Fitting an antibody to a prevent-host-death protein

How does an antibody hold a surface where greasy side chains lie beside charges and polar backbone? That was the problem posed by a site on a prevent-host-death family protein from Nocardiopsaceae, where helix, strand and loop bring leucines and valines together with glutamine, aspartate and lysine. Covering hydrocarbon is generally favorable, but a polar group stripped of its water needs a new partner. All structures and binding changes described here came from computer prediction, with nothing measured at the bench.

The target sequence was: MAVIRAEHVEELLRGAVPEPVLVVRRGAAEVVPKARLGDPEYRGALQVVSRQDLVDGEAAEDAAALARNLDATLSKLGG

The starting antibody Fv was: VH: QVQLVQSGAEVKKPGASVKVSCKAFGYNFNYSVMHWVRQAPGQGLEWVGWIIPSNGRTNYAQKFQGRVTMTRDTSISTAYMELSRLRSDDTAVYYCARFLMVRTDFDIWGQGTMVTVSS VL: DIQMTQSPSSVSASVGDRVTIACRASESIGDDLNWYQQRPGKAPQLLIYAASNLQSGVPSRFSGSGSGTDFTLTINSLQPEDFATYYCQQLEYGRSTFGGGTKLEIK

Computed backbone of the complex, before any changes:
């Protein structure tokens, strides 16, 4: 089962979370506000990418394709 | 613009340690992986390892396990590589290279840090 | 670890020539293969990512092809500034392996 899925990318790109960042924590992907990344529960989380970084990077791929690319990269880093 | 700036050249004696720094500019340091690659004079590229700035996890090439320590300070967007018990064959240029999670390549490299190990 | 075998180790060619450099992986890596150019005294620079995609700013005379285990970098109409060493690279399970390099000398 993929850890990073299309719904995470959709929430990252178009969801209501302010200044959203995609993170992976304890094997699960989550979209969280940048402001929460300093909280203790996110201290060990892998920070993957922000909405702004995707916009600035000129990403044109659909959410499913982007999710597959991110999930493949996560696997290469050991999860 | 986006760049990686490394600390200056080092001359060390065998048995000593060296710590090289790599400061990131123009992008979010936390959303990346920092790789270290070295190149002995006249030789090819040799991967040393990586560190994930956001969580501090590392992965080292087998050859360097036990002698290399990679750390980072996210408050100043800086990665470090420390190599201990230096030998003459550790003489090389040490590069840091950025790996973005959205791609599987090294698109930005530091300028390199020459480490010379001689008696 | 996956071994990357690069050939030839060096090549001498003239401006305007077509040059092909090969890279072979010890097991299939799909299209997860990058090419770098390194000019003397400089850090490597990315040319091609994911086997065939040209990095922004790289001249169109560079191209990459292949998948699985066999990959090539082609330079059409060689220019004087292409004097450099070329490396292929792959990542496996969070680890990287480079080919041994191909030194391109311009006659």
């Amino acid at each position: 089962m993929a850890v990073i899925r299309a719904e995470h990318v959709e929430e990252l790109l178009r969801g209501a979370v302010p200044e959203p960042v995609l993170v992976v924590r304890r094997g699960a992907a989550e979209v969280v506000p940048k402001a929460r990344l300093g909280d203790p529960e996110y201290r060990g989380a892998l920070q993957v990418v922000s909405r702004q970084d995707l916009v600035d990077g000129e990403a044109a791929e659909d959410a499913a394709a982007l999710a597959r690319n991110l999930d493949a990269t996560l696997s290469k880093l050991g999860g | 613009q986006v760049q990686l700036v490394q600390s200056g050249a080092e001359v060390k004696k065998p048995g000593a340690s060296v710590k090289v720094s790599c400061k990131a500019f123009g992008y979010n340091f936390n959303y990346s992986v920092m790789h270290w690659v070295r190149q002995a004079p006249g030789q090819g590229l040799e991967w040393v390892g990586w560190i994930i700035p956001s969580n501090g996890r590392t992965n080292y090439a087998q050859k360097f396990q036990g002698r290399v320590t990679m750390t980072r300070d996210t408050s100043i967007s800086t990665a470090y590589m420390e190599l201990s018990r230096l030998r003459s064959d550790d003489t090389a240029v040490y590069y840091c290279a950025r790996f973005l999670m959205v791609r599987t390549d090294f698109d930005i490299w530091g300028q390199g840090t020459m480490v010379t190990v001689s008696s | 670890d996956i071994q990357m075998t690069q050939s030839p180790s060096s090549v001498s060619a003239s401006v305007g020539d077509r040059v092909t450099i090969a890279c072979r992986a010890s097991e299939s890596i799909g299209d997860d293969l990058n090419w770098y150019q390194q000019r003397p005294g400089k850090a490597p620079q990315l040319l091609i990512y994911a086997a065939s995609n040209l990095q922004s700013g790289v001249p169109s005379r560079f191209s990459g092809s292949g998948s699985g285990t066999d990959f090539t970098l082609t330079i059409n109409s060689l220019q004087p500034e292409d004097f450099a060493t070329y490396y292929c690279q792959q990542l496996e399970y969070g680890r990287s392996t480079f080919g041994g390099g191909t030194k391109l000398e311009i006659k």

Antibody residues carry HC for the heavy chain or LC for the light chain, numbered sequentially along each chain shown. Every design added one mutation to the template, meaning the best design up to that point.

We begin in CDR-H1 with HC N28Y, which ranked lower than the starting design. The asparagine had only grazed target Asp53, and the tyrosine made an equally faint approach to target Lys34. Elsewhere, HC Met101 picked up target Leu74. These contacts did not explain the decline.

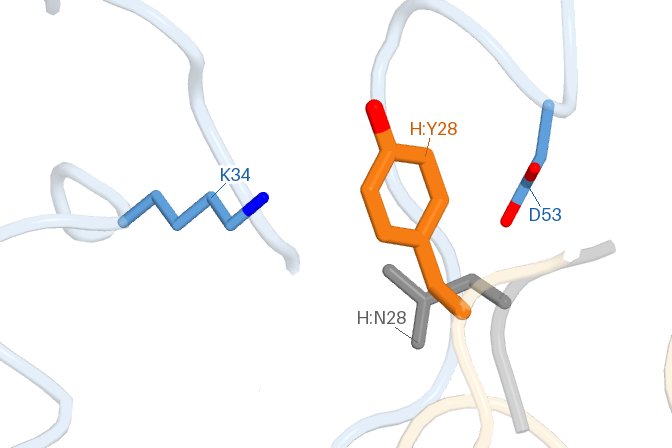
HC N28Y is shown with the old side chain in gray, the new one in orange, and target Lys34 and Asp53 in blue. The close-ups each come from a single predicted structure, whose polar contacts are dashed; the description keeps to bonds found in a majority of the models.

With HC Y31E, in the same loop, predicted affinity rose. The tyrosine had lain across target Val21, Gln47, Val49, Ser50 and Asp53. Glutamate covered less, resting against Val49 and Ser50, but it hydrogen-bonded to both the backbone and the side chain of Ser50. Those bonds apparently outweighed the lost packing and the cost of bringing a negative charge near Asp53. HC Met101 also gained contact with target Leu74. This design became the template.

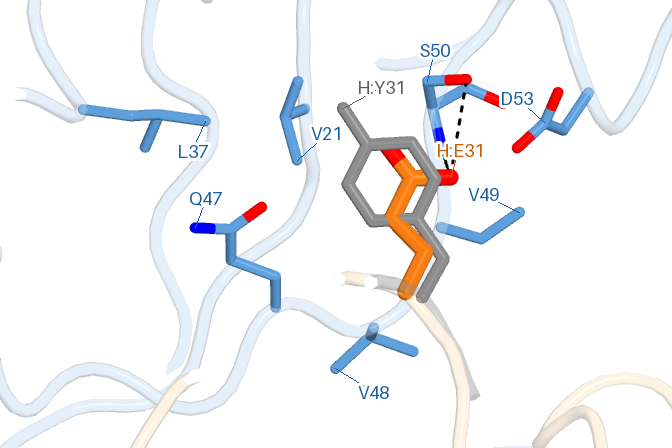
HC Y31E is shown among target Val21, Gln47, Val49, Ser50 and Asp53.

HC M101V, in CDR-H3, made predicted affinity fall sharply. The methionine had nestled among target Leu46, Val48, Thr73, Leu74 and Leu77, spanning strand and helix, while its backbone hydrogen-bonded to Thr73. The valine design could not be placed reliably on the target, so its contacts were unknown. A short, branched side chain probably could not reach across this hydrophobic patch.

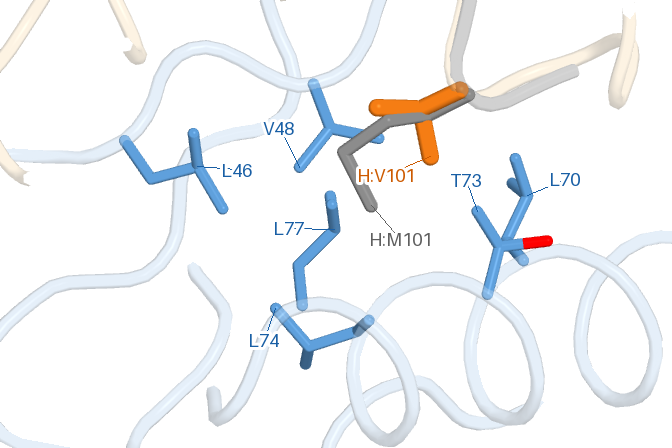
HC M101V appears with target Leu46, Val48, Leu70, Thr73, Leu74 and Leu77.

In CDR-H2, HC R57Y was predicted to destabilize the complex. The arginine had lightly brushed target Leu77 and Gly78, at the end of the helix, and the tyrosine found no consistent contact. A flexible, positive side chain may suit the free carbonyls at a helix end better than a ring does, though such slight contact was thin evidence.

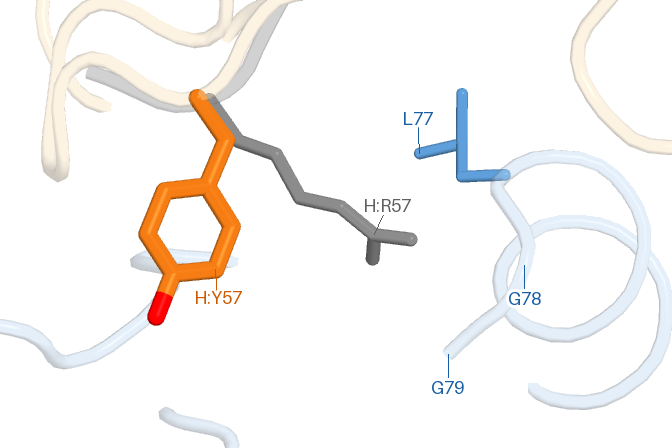
HC R57Y is drawn beside target Leu77, Gly78 and Gly79.

Back in CDR-H1, HC N30Y ranked far lower than the template. The asparagine had scarcely reached target Gln47, whereas the tyrosine packed against it. The contacts gave no reason for so large a loss, and they showed that touching more of the target need not improve a design.

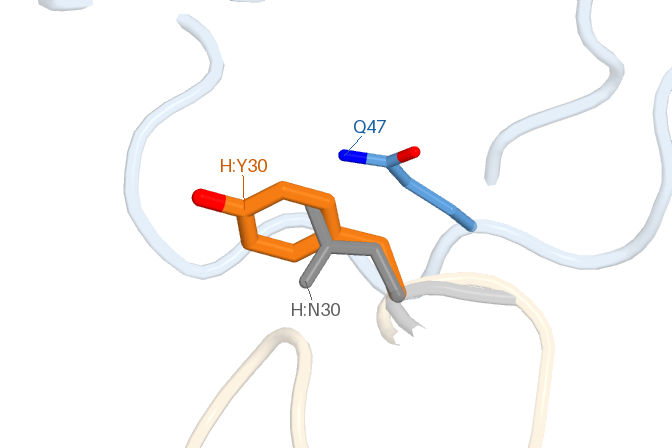
HC N30Y is shown with target Gln47.

Predicted affinity decreased with HC M101I. Isoleucine preserved the packing on target Leu46, Val48, Thr73 and Leu77, but lost Leu74 and the backbone hydrogen bond to Thr73. Its neighbors in CDR-H3 adjusted too, as HC Thr104 met target Thr73 and HC Val102 left target Val49. Isoleucine and valine both branch next to the backbone, so the patch seemed to prefer methionine's unbranched reach. Isoleucine's extra carbon may explain why it suffered less than valine.

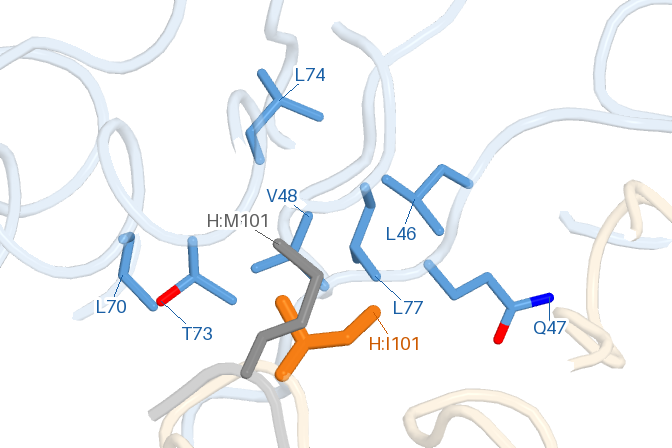
HC M101I is shown among target Leu46, Val48, Thr73, Leu74 and Leu77.

The CDR-H1 mutation HC E31H increased predicted affinity. Histidine gave up glutamate's bonds to target Ser50, packed against Val21, Gln47 and Asp53, and hydrogen-bonded to Gln47 and Asp53. The likely advantage was that a ring able to donate and accept hydrogen bonds turned Asp53 from a repelling neighbor into a partner. The gain came even though HC Ser54 lost a bond to the backbone of target Ala45 and HC Met101 slipped off target Leu74. The template now carried HC His31.

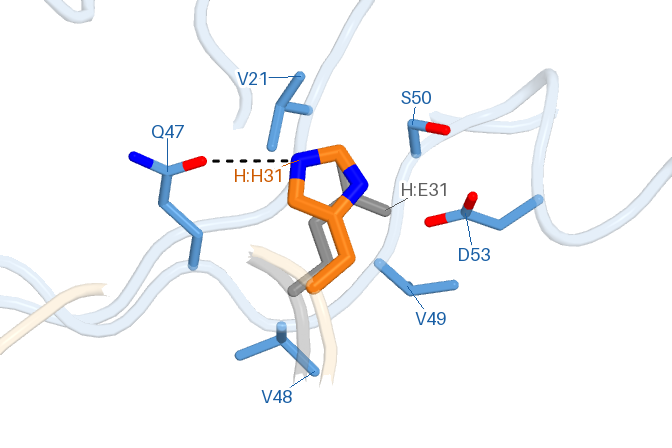
HC E31H appears with target Val21, Gln47, Val49, Ser50 and Asp53.

Over in CDR-L3, LC G94D was predicted to destabilize the complex severely. In this template the glycine had only skimmed target Lys76 and Leu77. Aspartate pressed against Lys76 without forming a salt bridge, and the antibody shifted on the target. HC His31 lost its packing on target Val21 and its bonds to Gln47 and Asp53, bonding instead to the backbone of Leu37. New bonds from HC Asn28 to target Gln47 and from HC Asn30 to the backbone of target Arg43 did not compensate. Glycine's small size or backbone freedom may have been needed for the original seating.

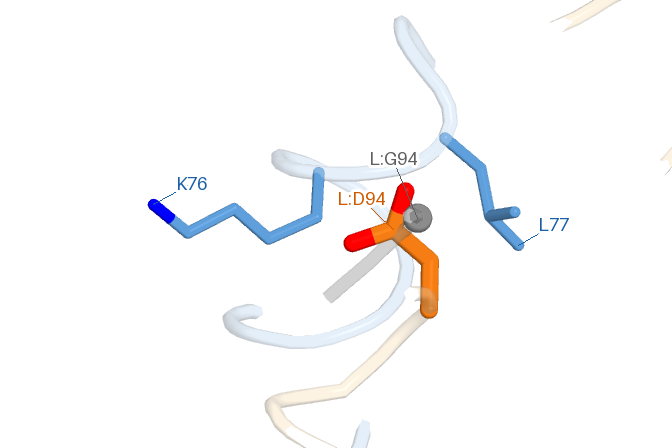
LC G94D is drawn with target Lys76 and Leu77.

When HC I52S was made in CDR-H2, predicted affinity fell. Isoleucine had rested on target Leu46, which the small, polar serine hardly reached. HC Arg57 also lost a hydrogen bond that it made in this template to the backbone of target Leu77, although HC Phe99 gained packing on that leucine. The simplest reading was that Leu46 benefited from a hydrophobic cover.

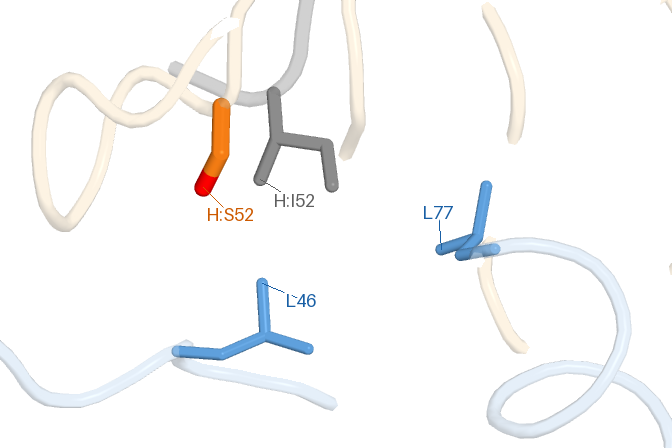
HC I52S is shown beside target Leu46 and Leu77.

Two positions along, HC S54Y brought a large decrease in predicted affinity. The serine had sat against target Gln47 and hydrogen-bonded to its backbone. No trustworthy arrangement of the complex emerged with tyrosine. Both residues carry a hydroxyl, but tyrosine holds it at the far end of a bulky ring, presumably too far out to make the same bond.

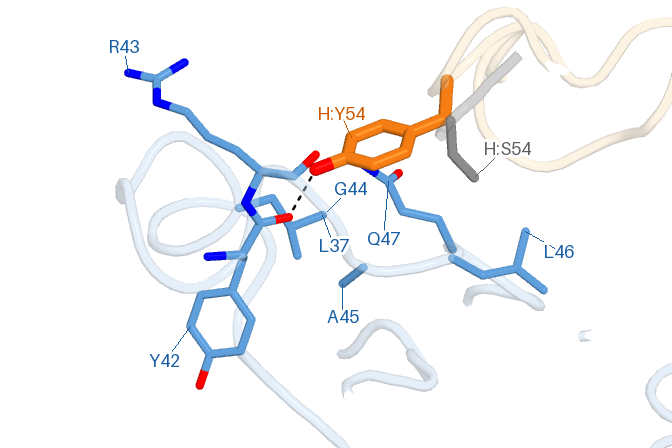
HC S54Y appears with target Leu37 and the stretch from Tyr42 to Gln47.

HC R57K left predicted affinity essentially unchanged. Lysine made the same hydrogen bond as arginine to the backbone of target Leu77, and HC Ser54 regained its bond to the backbone of target Ala45. Set beside the tyrosine result, this suggested that either long, positive donor could serve at this CDR-H2 position. The template kept arginine.

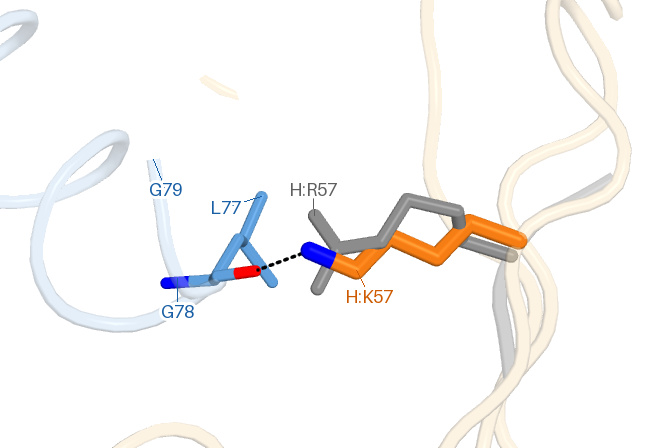
HC R57K is shown with target Leu77, Gly78 and Gly79.

The design with LC Y93L, in CDR-L3, ranked about level with the template. Tyrosine and leucine each made only glancing contact with target Lys76, so the aromatic ring appeared to contribute little to the interface. The mutation was not carried forward.

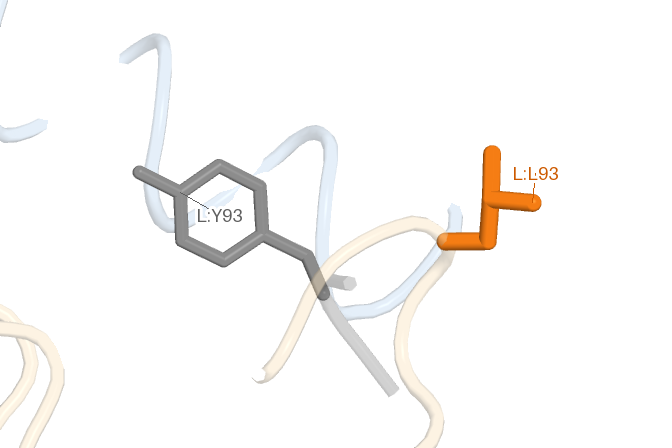
LC Y93L is shown with the old binder laid onto the new pose and no target residue near enough to draw.

With HC H31F, the design ranked lower. Phenylalanine spread over target Val21, Gln47, Val48, Val49, Ser50 and Asp53, and neighboring HC Asn30 settled against Gln47. However, this ring had no way to make histidine's hydrogen bonds to Gln47 and Asp53. Like the original tyrosine, it packed broadly and was outranked by a residue that formed hydrogen bonds, which suggested that polar pairing mattered more here than coverage. Histidine stayed.

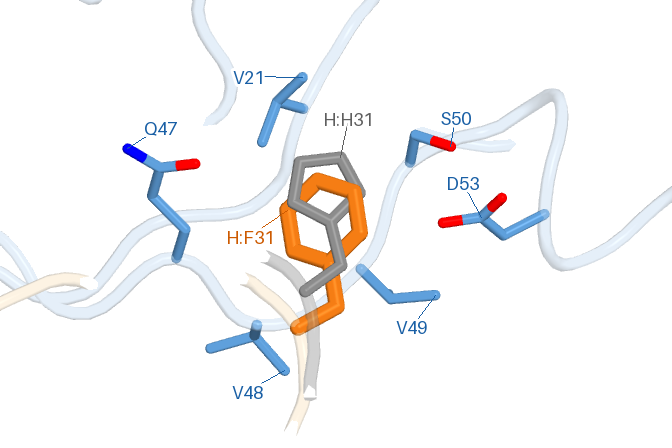
HC H31F is drawn among target Val21, Gln47, Val48, Val49, Ser50 and Asp53.

Predicted affinity fell steeply with HC S54N. Where serine had bonded to the backbone of target Gln47, asparagine yielded no dependable model to inspect. It is polar and only modestly larger than serine, yet it shared tyrosine's fate. This part of CDR-H2 probably lay too close to the target strand to accept extra bulk or a different bonding geometry.

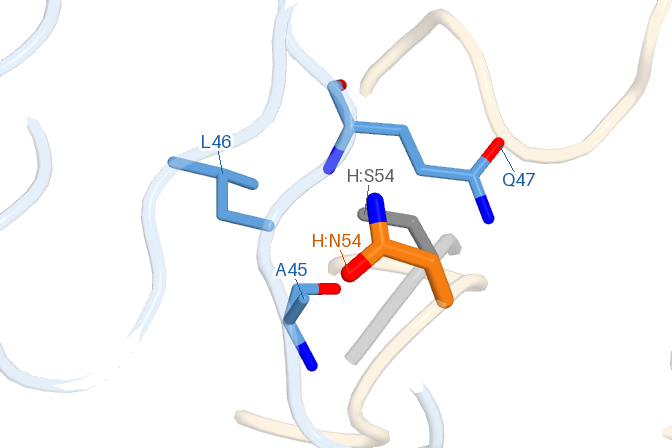
HC S54N appears beside target Ala45, Leu46 and Gln47.

Next door, HC N55G decreased predicted affinity. The asparagine had leaned on Gly44 in a target loop, while glycine kept only marginal contact with Gly44 and Ala45. Losing that small patch of packing may have been responsible, and glycine could also have loosened CDR-H2.

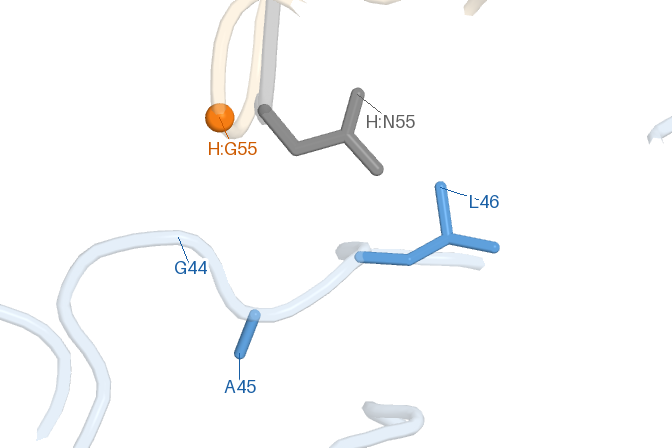
HC N55G is shown with target Gly44, Ala45 and Leu46.

At the base of CDR-H3, HC F99M was predicted to stabilize the complex greatly. Phenylalanine had packed against target Thr73, whereas methionine lay against Leu77. Around it, HC Met101 recovered target Leu74, and LC Leu91 and LC Glu92 closed onto target Lys76. Exchanging a rigid ring for a slimmer, flexible chain plausibly let both antibody chains settle more snugly against the helix. This design became the template.

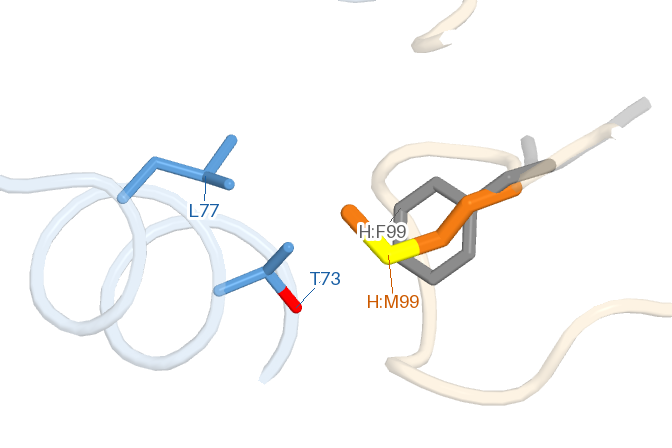
HC F99M is drawn with target Thr73 and Leu77.

That design was the best of the series and ranked far higher than the start, from which it differed by HC Y31H and HC F99M. Its interface was predicted with confidence.

Its sequence was: VH: QVQLVQSGAEVKKPGASVKVSCKAFGYNFNHSVMHWVRQAPGQGLEWVGWIIPSNGRTNYAQKFQGRVTMTRDTSISTAYMELSRLRSDDTAVYYCARMLMVRTDFDIWGQGTMVTVSS VL: DIQMTQSPSSVSASVGDRVTIACRASESIGDDLNWYQQRPGKAPQLLIYAASNLQSGVPSRFSGSGSGTDFTLTINSLQPEDFATYYCQQLEYGRSTFGGGTKLEIK

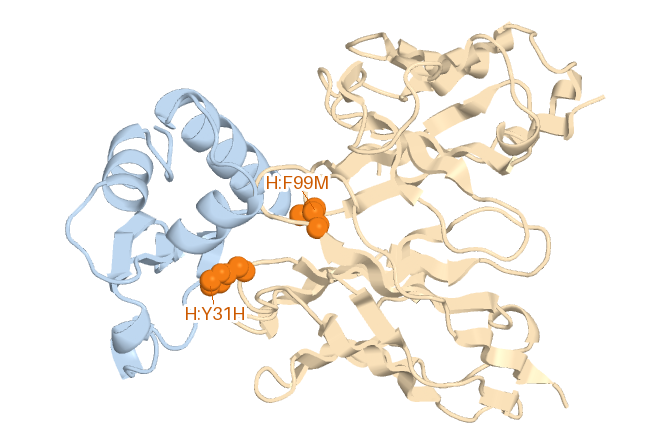
The whole final complex is shown with the target in pale blue, the binder in pale orange, and the side chains from HC Y31H and HC F99M as orange spheres.

So what did this target want? At the hydrophobic center, the predictions favored flexible, unbranched side chains, with HC Met101 reaching target Val48, Thr73, Leu74 and Leu77, and HC Met99 joining HC Trp50 on Leu77. Beside them, they favored the hydrophobic HC Ile52 over target Leu46.

Around that center, they favored well-placed polar groups: HC His31 bonding to target Gln47 and Asp53, the small HC Ser54 at the backbone of Gln47, HC Asn55 against target Gly44, and arginine or lysine at HC 57 for the backbone of target Leu77. In the best model, target Lys76 was held by salt bridges from LC Asp32 and LC Glu92, neither of which was varied, and by a backbone hydrogen bond with LC Gly94.

The predictions argued against branching at HC 101, enlarging HC 54, trimming HC 52 or HC 55, and placing tyrosine at HC 28, 30 or 57 or aspartate at LC 94. At HC 31, they also disfavored trading hydrogen bonds for broader packing.